The target is a DUF1667 domain-containing protein from Eubacteriales, and the sequence used here may be one domain of it.

Target sequence: MKRSRGEERKVMERRLICINCPRGCELIVETDDTSGAFISVEGSACIRGSSFALAEINRPERMMTSVVSIKGAKNCMLPVISRRPLPKAKIVEAVRAMRAITVDAPVHEGDIIARDIVGTGVDVIAARSL

The starting design is an 84-residue helical minibinder: GMSKIEFFEEMFSIGDKQYKKYLEEYGDEEKAENIEMFFLMLGNDYVNAGGKLSKKQLKKLAKQYLKEFKLDDKYYKIFEDFLN

The predicted pose of the binder on its target:
């Protein structure tokens, strides 16, 4: 726990696994116990780990990967991915929304499968051709 | 090697199976959804990492998700068996 001079600061420690690069460092992140604000990060071998920690605390986002049903193809499910990252808090809702979608083959990688998923303004595209 | 999309497809398949099994046996949809989401979030993190997470990293993430979704250790074991 780190304390600044002249001001008592209470911190919380959070442990994160960096997913931004192949090193995948375990990060130890300190946040202000009262405000939740980012204070520091340790364990990063590169700037990507520090950037991941800052983003995860302030504005966690992820590409959404899921599947939809497909008819007329060898496989019965088509993998899909969002065109841009979504708020992490919306991922579960977005994945569930994909359950209701059925498409007909043929489908080509990059084809738009759904638009404006769960009100995010983000489109979902086919991750492979079938 | 398994591509990142193939990895996600395996996570989806395992999660779907465990969702249906739990729902059929116990009828608790909320818990069944959490079980499914445990696997889907692991698959999603793997894809977000460009398919470049080590087994050690994946096991650590799995332990974090197991705690987050408040799941029985058996689901971690199912994931660990998949990795081996």
């Amino acid at each position: 726990m780190k304390r600044s001079r002249g001001e008592e600061r209470k911190v919380m420690e959070r442990r994160l696994i960096c997913i931004n690069c192949p090193r995948g460092c375990e990060l130890i992140v300190e946040t202000d116990d009262t405000s939740g604000a980012f204070i520091s990060v340790e364990g990063s071998a590169c700037i990507r780990g520090s950037s991941f920690a800052l983003a995860e605390i302030n504005r966690p986002e992820r590409m959404m990967t899921s599947v939809v049903s497909i008819k007329g193809a060898k496989n019965c499910m088509l993998p899909v991915i969002s065109r841009r990252p979504l708020p992490k808090a919306k991922i579960v809702e977005a994945v569930r929304a994909m359950r209701a979608i059925t498409v007909d083959a043929p489908v080509h990688e990059g084809d738009i499968i759904a638009r404006d998923i769960v009100g995010t303004g983000v489109d979902v595209i086919a991750a492979r051709s079938l | 090697g398994m591509s990142k999309i193939e990895f996600f497809e395996e996570m989806f398949s395992i999660g779907d199976k465990q969702y249906k099994k739990y729902l059929e046996e116990y009828g608790d949809e909320e818990k069944a959804e959490n079980i499914e989401m445990f696997f889907l979030m692991l698959g999603n993190d793997y894809v977000n990492a460009g398919g470049k997470l080590s087994k050690k990293q994946l096991k650590k993430l799995a332990k974090q998700y197991l705690k987050e979704f408040k799941l029985d250790d058996k689901y971690y074991k199912i994931f660990e068996d998949f990795l081996n």

The site on the target spans a strand and loop from R15 to E26, a stretch from R62 to V67 with M77 and P79 nearby, and a helix where nonpolar I91, V92 and V95 lie among positively charged K88, R96 and R99. All structures and binding effects here come from computation, with none measured. Every change is made in the binder, starting from the running best.

## Trial 1: positions 9 and 64

Do E to L at position 9 and Q to N at position 64 cost any predicted binding? No, it holds about level. L9 gives up a salt bridge to target R128 and only grazes target V67, while N64 keeps the hydrogen bond to the target's R15 backbone. A new salt bridge from binder D16 to target R99 may compensate. The starting design remains the running best.

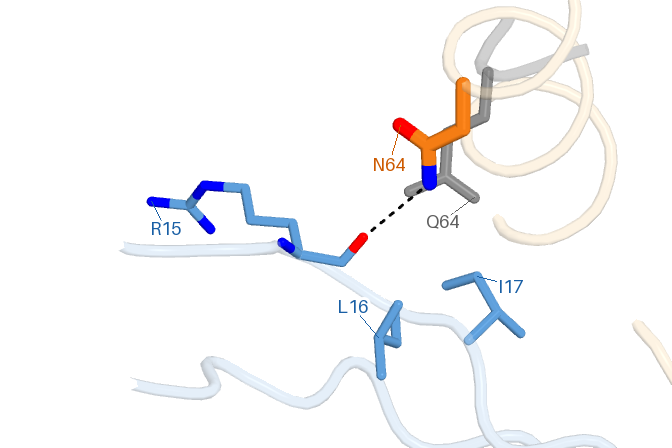
Q to N at position 64 beside target R15, L16 and I17, with the old side chain gray, the new one orange and target residues blue. Only one of the repeated predictions is pictured each time, with dashes for its possible hydrogen bonds; the text goes by what most predictions agree on, which may be fewer bonds.

## Trial 2: positions 8 and 43

How would binding shift with F to Q at position 8 and G to A at position 43? It is predicted to strengthen. In the first helix, F8 rests against target T65 and S66, whereas Q8 only brushes T65, as does A43. These light contacts hardly explain the gain. Glutamine may suit this polar patch, or alanine may steady the second helix. Both changes enter the running best.

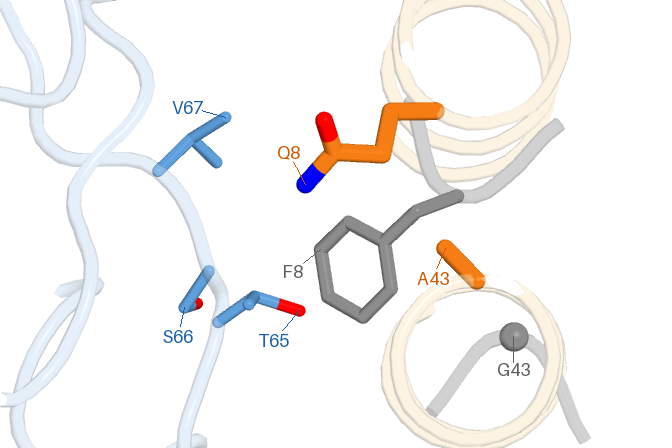
F to Q at position 8 and G to A at position 43, with target T65, S66 and V67.

## Trial 3: positions 44, 48 and 61

With N to D at position 44, N to Q at 48 and L to Y at 61, is predicted binding increased, decreased or unchanged? Sharply decreased. In the running best, N44 hydrogen-bonds to target M63 and T65, N48 bonds to the M63 backbone, and L61 lightly meets target I17 and I19. The variant has no reliable pose, so the cause cannot be traced. It is dropped.

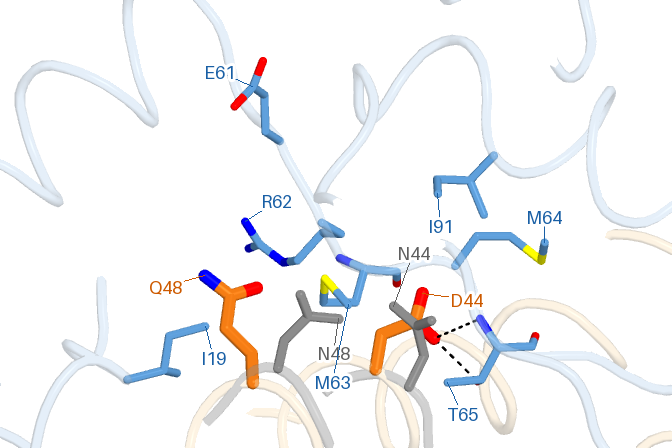
N to D at position 44 and N to Q at position 48, near target R62, M63 and T65.

## Trial 4: position 44

Does N to E at position 44 cost any predicted binding? Yes, a great deal. From the second helix, N44 bonds to the target's M63 and T65 backbone and the T65 side chain. E44 keeps only the T65 backbone bond, leans on target I91, and the pose moves. Glutamate is longer and cannot donate a hydrogen bond as an amide can, which probably spoils the fit. N44 stays.

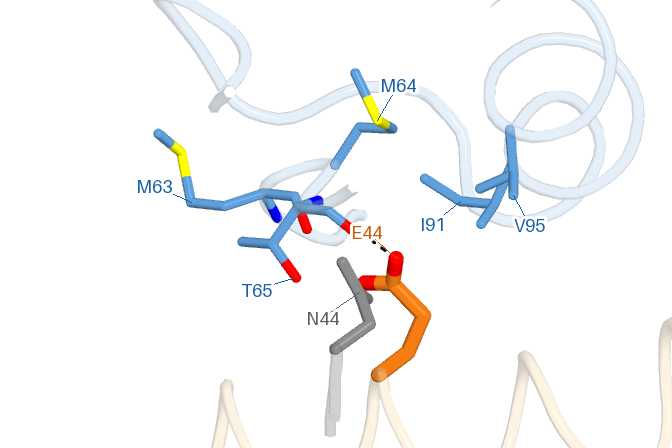
N to E at position 44, with target M63, T65 and I91.

## Trial 5: positions 8, 9 and 36

What would Q to N at position 8, E to T at 9 and E to A at 36 do to binding? It would likely weaken. N8 gains a hydrogen bond to target T65, but T9 loses the salt bridge to target R128, and A36 loses the one to target R99. Removing acids that face arginines is a plausible cause, though the changes are not separated. None is kept.

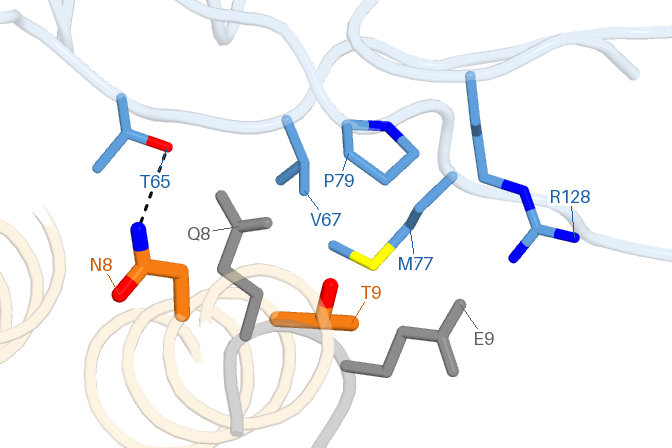
Q to N at position 8 and E to T at position 9, with target T65, P79 and R128.

## Trial 6: positions 9, 36 and 44

Does predicted binding rise, fall or hold with E to A at position 9, E to R at 36 and N to D at 44? It falls steeply. A9 loses touch with target R128, and R36 puts a positive charge beside target R99, replacing attraction with likely repulsion. D44 still bonds to the target's T65 side chain but loses the backbone bonds. Any of these could contribute, and all are discarded.

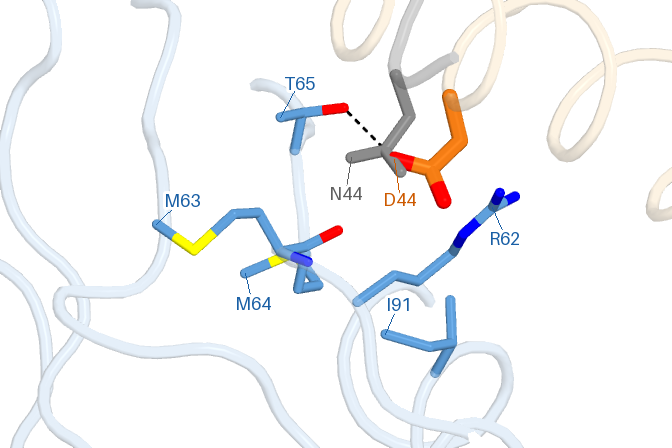
N to D at position 44, with target M63, M64 and T65.

## Trial 7: position 41

Is there a predicted cost to M to Y at position 41? Yes, a large one. M41, in the second helix, nestles against target I91, V92 and V95, while Y41 reaches only V92. Flexible methionine can probably follow this nonpolar surface in a way a rigid ring cannot. M41 stays.

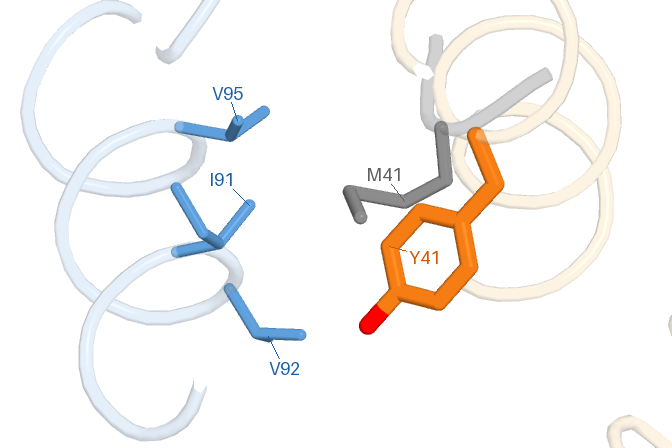
M to Y at position 41, facing target I91, V92 and V95.

## Trial 8: position 48

How would binding respond to N to Y at position 48? It would probably weaken. N48 lies against target R62 and M63 and bonds to the M63 backbone. Y48 touches target I19 and M63 without that bond, and the binder shifts, suggesting that the ring is awkward to accommodate. N48 stays.

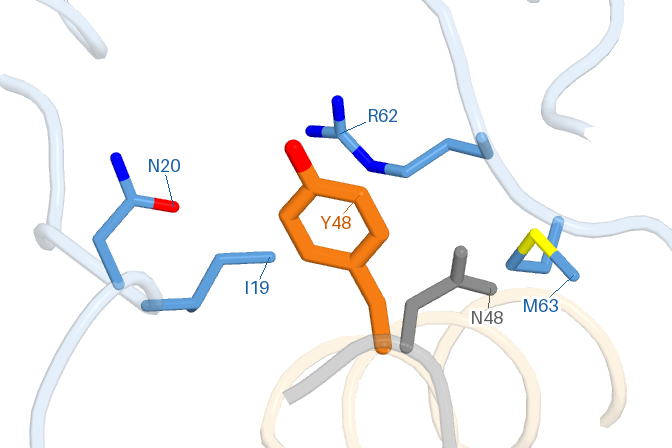
N to Y at position 48, with target I19, R62 and M63.

## Trial 9: positions 12, 15 and 57

With F to Y at position 12, G to A at 15 and Q to K at 57, is predicted binding increased, decreased or unchanged? Essentially unchanged, although the pose moves. Y12 keeps contact with target V67, trades P79 for V95 and hydrogen-bonds to S66. K57 exchanges backbone bonds to target C18 and C21 for a bond to G24. Position 15 makes no lasting contact either way. The running best stands.

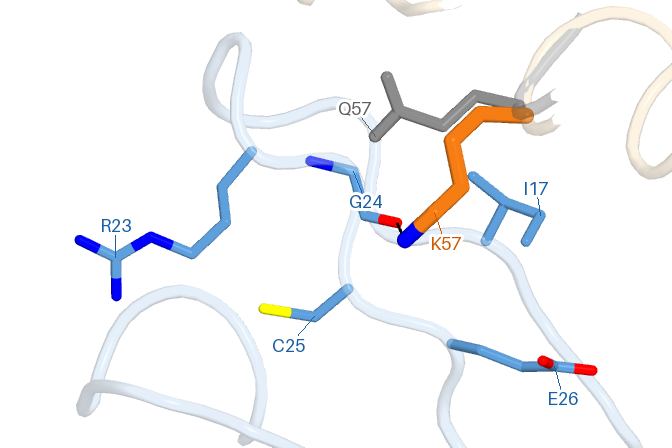
Q to K at position 57 near target R23, G24 and C25, with the old binder laid onto the new pose.

## Trial 10: position 33

Does E to D at position 33 cost any predicted binding? No, it gains binding. Both acids form a salt bridge from the second helix to target R96, so the contacts do not explain the gain. The shorter aspartate may have less freedom to lose on pairing. D33 joins the running best.

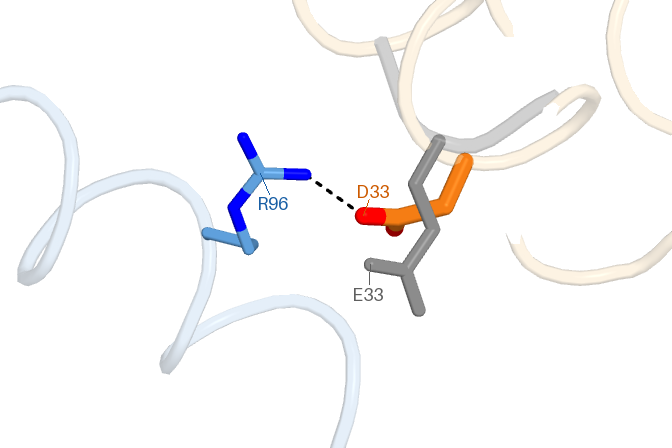
E to D at position 33, opposite target R96.

## Trial 11: positions 12 and 48

How would binding shift with F to W at position 12 and N to K at position 48? It would likely weaken greatly, and no dependable pose emerges. F12 had fitted against target S66, V67 and P79, and N48 against target R62 and M63. Tryptophan may be too bulky, or lysine may be repelled by R62, but neither idea can be checked here. Both changes are dropped.

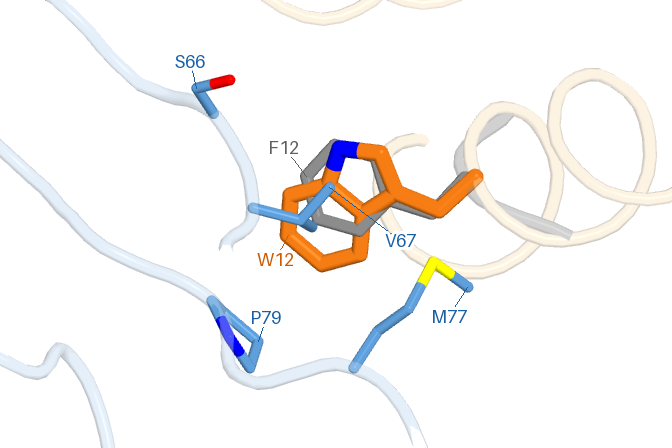
F to W at position 12 near target S66, V67 and P79, with the variant laid onto the earlier design's pose.

## Trial 12: positions 37, 60 and 64

Does predicted binding rise, fall or hold with M to G at position 37, K to I at 60 and Q to N at 64? It rises. G37 gives up most of methionine's contact with target V92, V95 and R96. In the third helix, K60 and Q64 had no lasting contacts. Now I60 lies across target R15, I17 and E26, and N64 bonds to the R15 backbone.

The pose shifts, perhaps letting the binder grip this strand better, but no single change can take the credit. All three enter the running best.

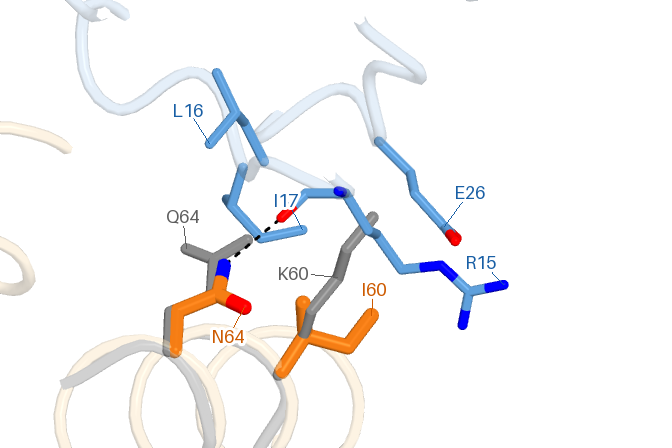
K to I at position 60 and Q to N at position 64 near target R15, I17 and E26, with the old binder laid onto the new pose.

## Trial 13: positions 40 and 53

Do L to V at position 40 and L to F at position 53 cost any predicted binding? No, it stays about the same. V40 adds target V92 to the contact with V95, and F53, in a loop, presses on target I17, I19 and G24, which leucine only skims. The loss of a backbone bond between binder A49 and target I19 may offset this. Neither change is kept.

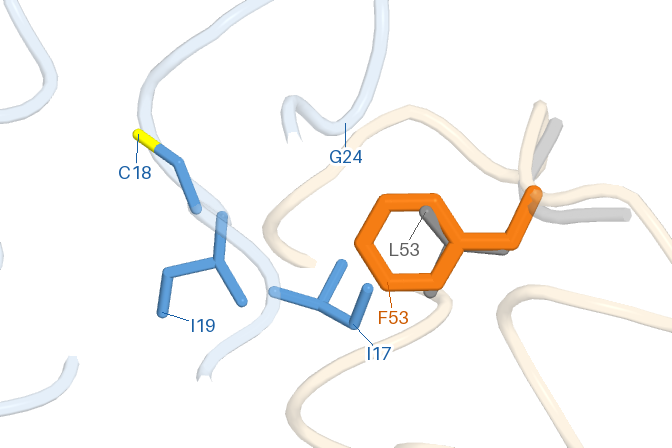
L to F at position 53, with target I17, I19 and G24.

## Trial 14: positions 48 and 65

What would N to T at position 48 and Y to H at position 65 do to binding? It would probably weaken. T48 still touches target I19 but loses the bond to the M63 backbone. Binder Y65 hydrogen-bonds to target R62 and rests on K88, while the smaller histidine scarcely reaches either. Either loss could matter, and the running best stands.

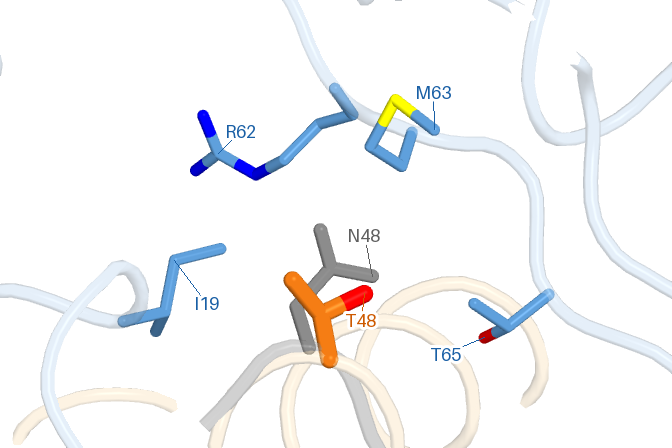
N to T at position 48, with target I19, R62 and M63.

## Trial 15: positions 40, 41 and 44

With L to R at position 40, M to I at 41 and N to Q at 44, is predicted binding increased, decreased or unchanged? Greatly decreased. R40 keeps target V95 and bonds to S66, but brings charge to a nonpolar patch. I41 retains target I91 while losing K88 and V92. Q44 bonds to target T65 but misses the M63 backbone, as D and E do at this position. Blame cannot be divided, and all three are dropped.

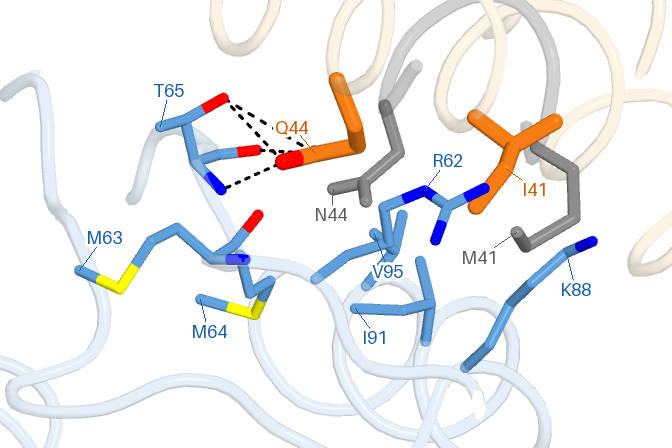
N to Q at position 44 and M to I at position 41, with target M63, T65, K88 and I91.

## Trial 16: positions 53 and 61

Is there a predicted cost to L to F at both positions 53 and 61? Yes, binding weakens. Both rings press on target I17 and I19, which the leucines only graze, yet binder N48 and A49 lose contacts with I19, and Q57 with I17. Since F53 is tolerated in trial 13, F61 or the pairing may crowd this patch. Both leucines stay.

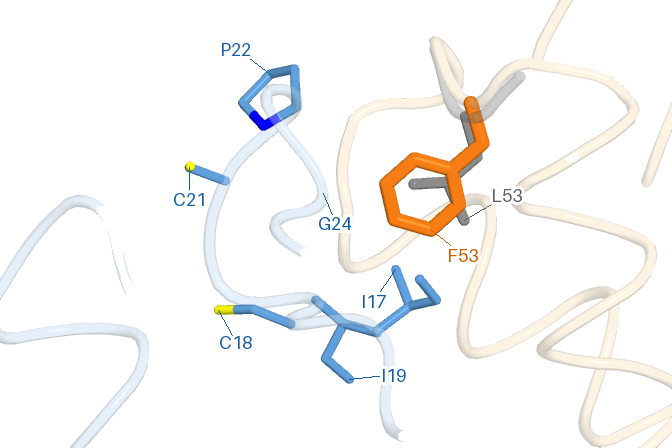
L to F at position 53, beside target I17, I19 and G24.

## Trial 17: positions 40, 48 and 64

How would binding shift with L to V at position 40, N to M at 48 and N to D at 64? It would probably not shift. V40 again reaches target V92 and V95. M48 loses the bond to target M63 but lies against I19 and R62, and D64 trades the target's R15 backbone for a salt bridge with R14. These exchanges seem to balance, and none is kept.

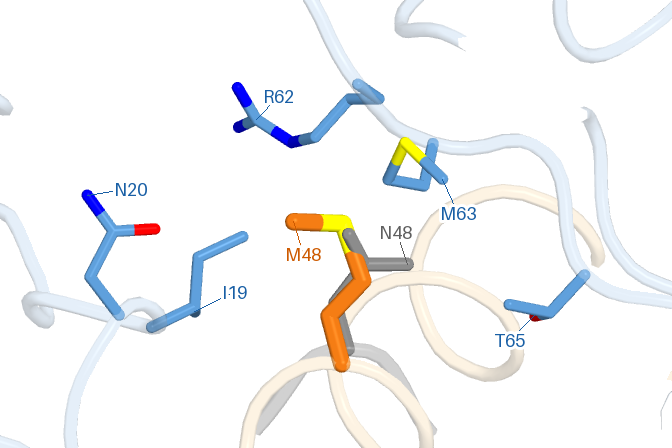
N to M at position 48, with target I19, R62 and M63.

## Trial 18: position 56

Does predicted binding rise, fall or hold with K to F at position 56? It holds. In the third helix, K56 only brushes target E26, and F56 does little more with R15 and E26. The position probably lies too near the rim for a ring to help. K56 stays.

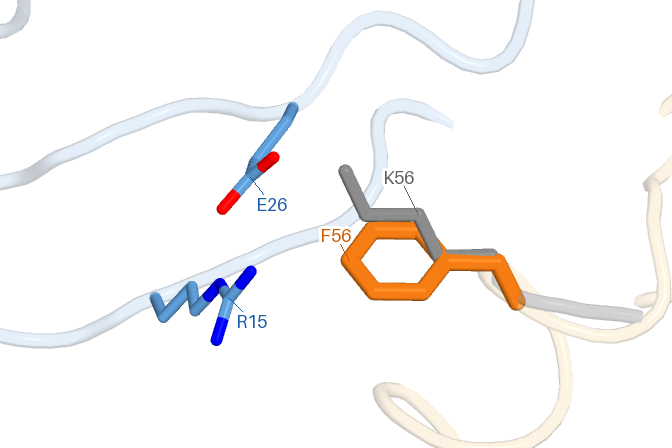
K to F at position 56, near target R15 and E26.

## What the target wants

The overall best is the design from trial 12, predicted to bind far better than the start, with a confidently modelled interface. It carries Q8, D33, G37, A43, I60 and N64.

Final sequence: GMSKIEFQEEMFSIGDKQYKKYLEEYGDEEKADNIEGFFLMLANDYVNAGGKLSKKQLKILAKNYLKEFKLDDKYYKIFEDFLN

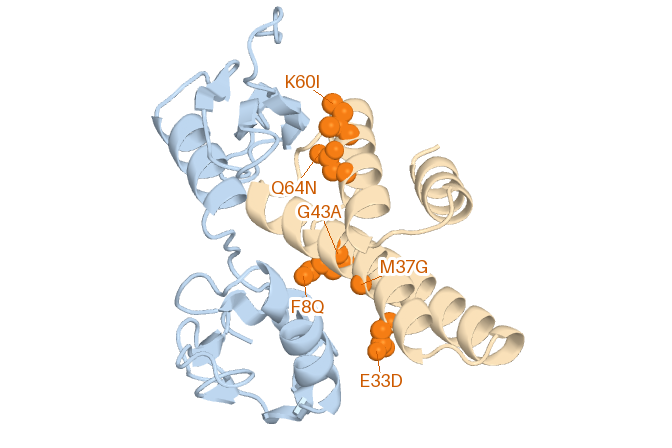
The whole final complex, with the target pale blue, the binder pale orange and side chains that differ from the start as orange spheres.

The predictions favor a second helix anchored by N44, whose short amide matches target M63 and T65, and M41, a flexible nonpolar side chain against target K88, I91 and V92. Every variant replacing either is predicted to bind far worse, though only glutamate at 44 and tyrosine at 41 are tried alone. Asparagine also suits position 48, where methionine is tolerated alongside other changes and tyrosine is disfavored.

Around this core, the predictions favor acids facing target R96 and R99, with aspartate at binder position 33 and glutamate at 36. They also support nonpolar side chains at 40 and 60, F or Y at 12, N64 against the target's R15 backbone, and Y65 beside target R62, although this evidence comes from combined changes. The things to avoid are positive charge facing the target's arginines, rings at 41 or 48, and paired rings at 53 and 61, where added contact comes with weaker predicted binding.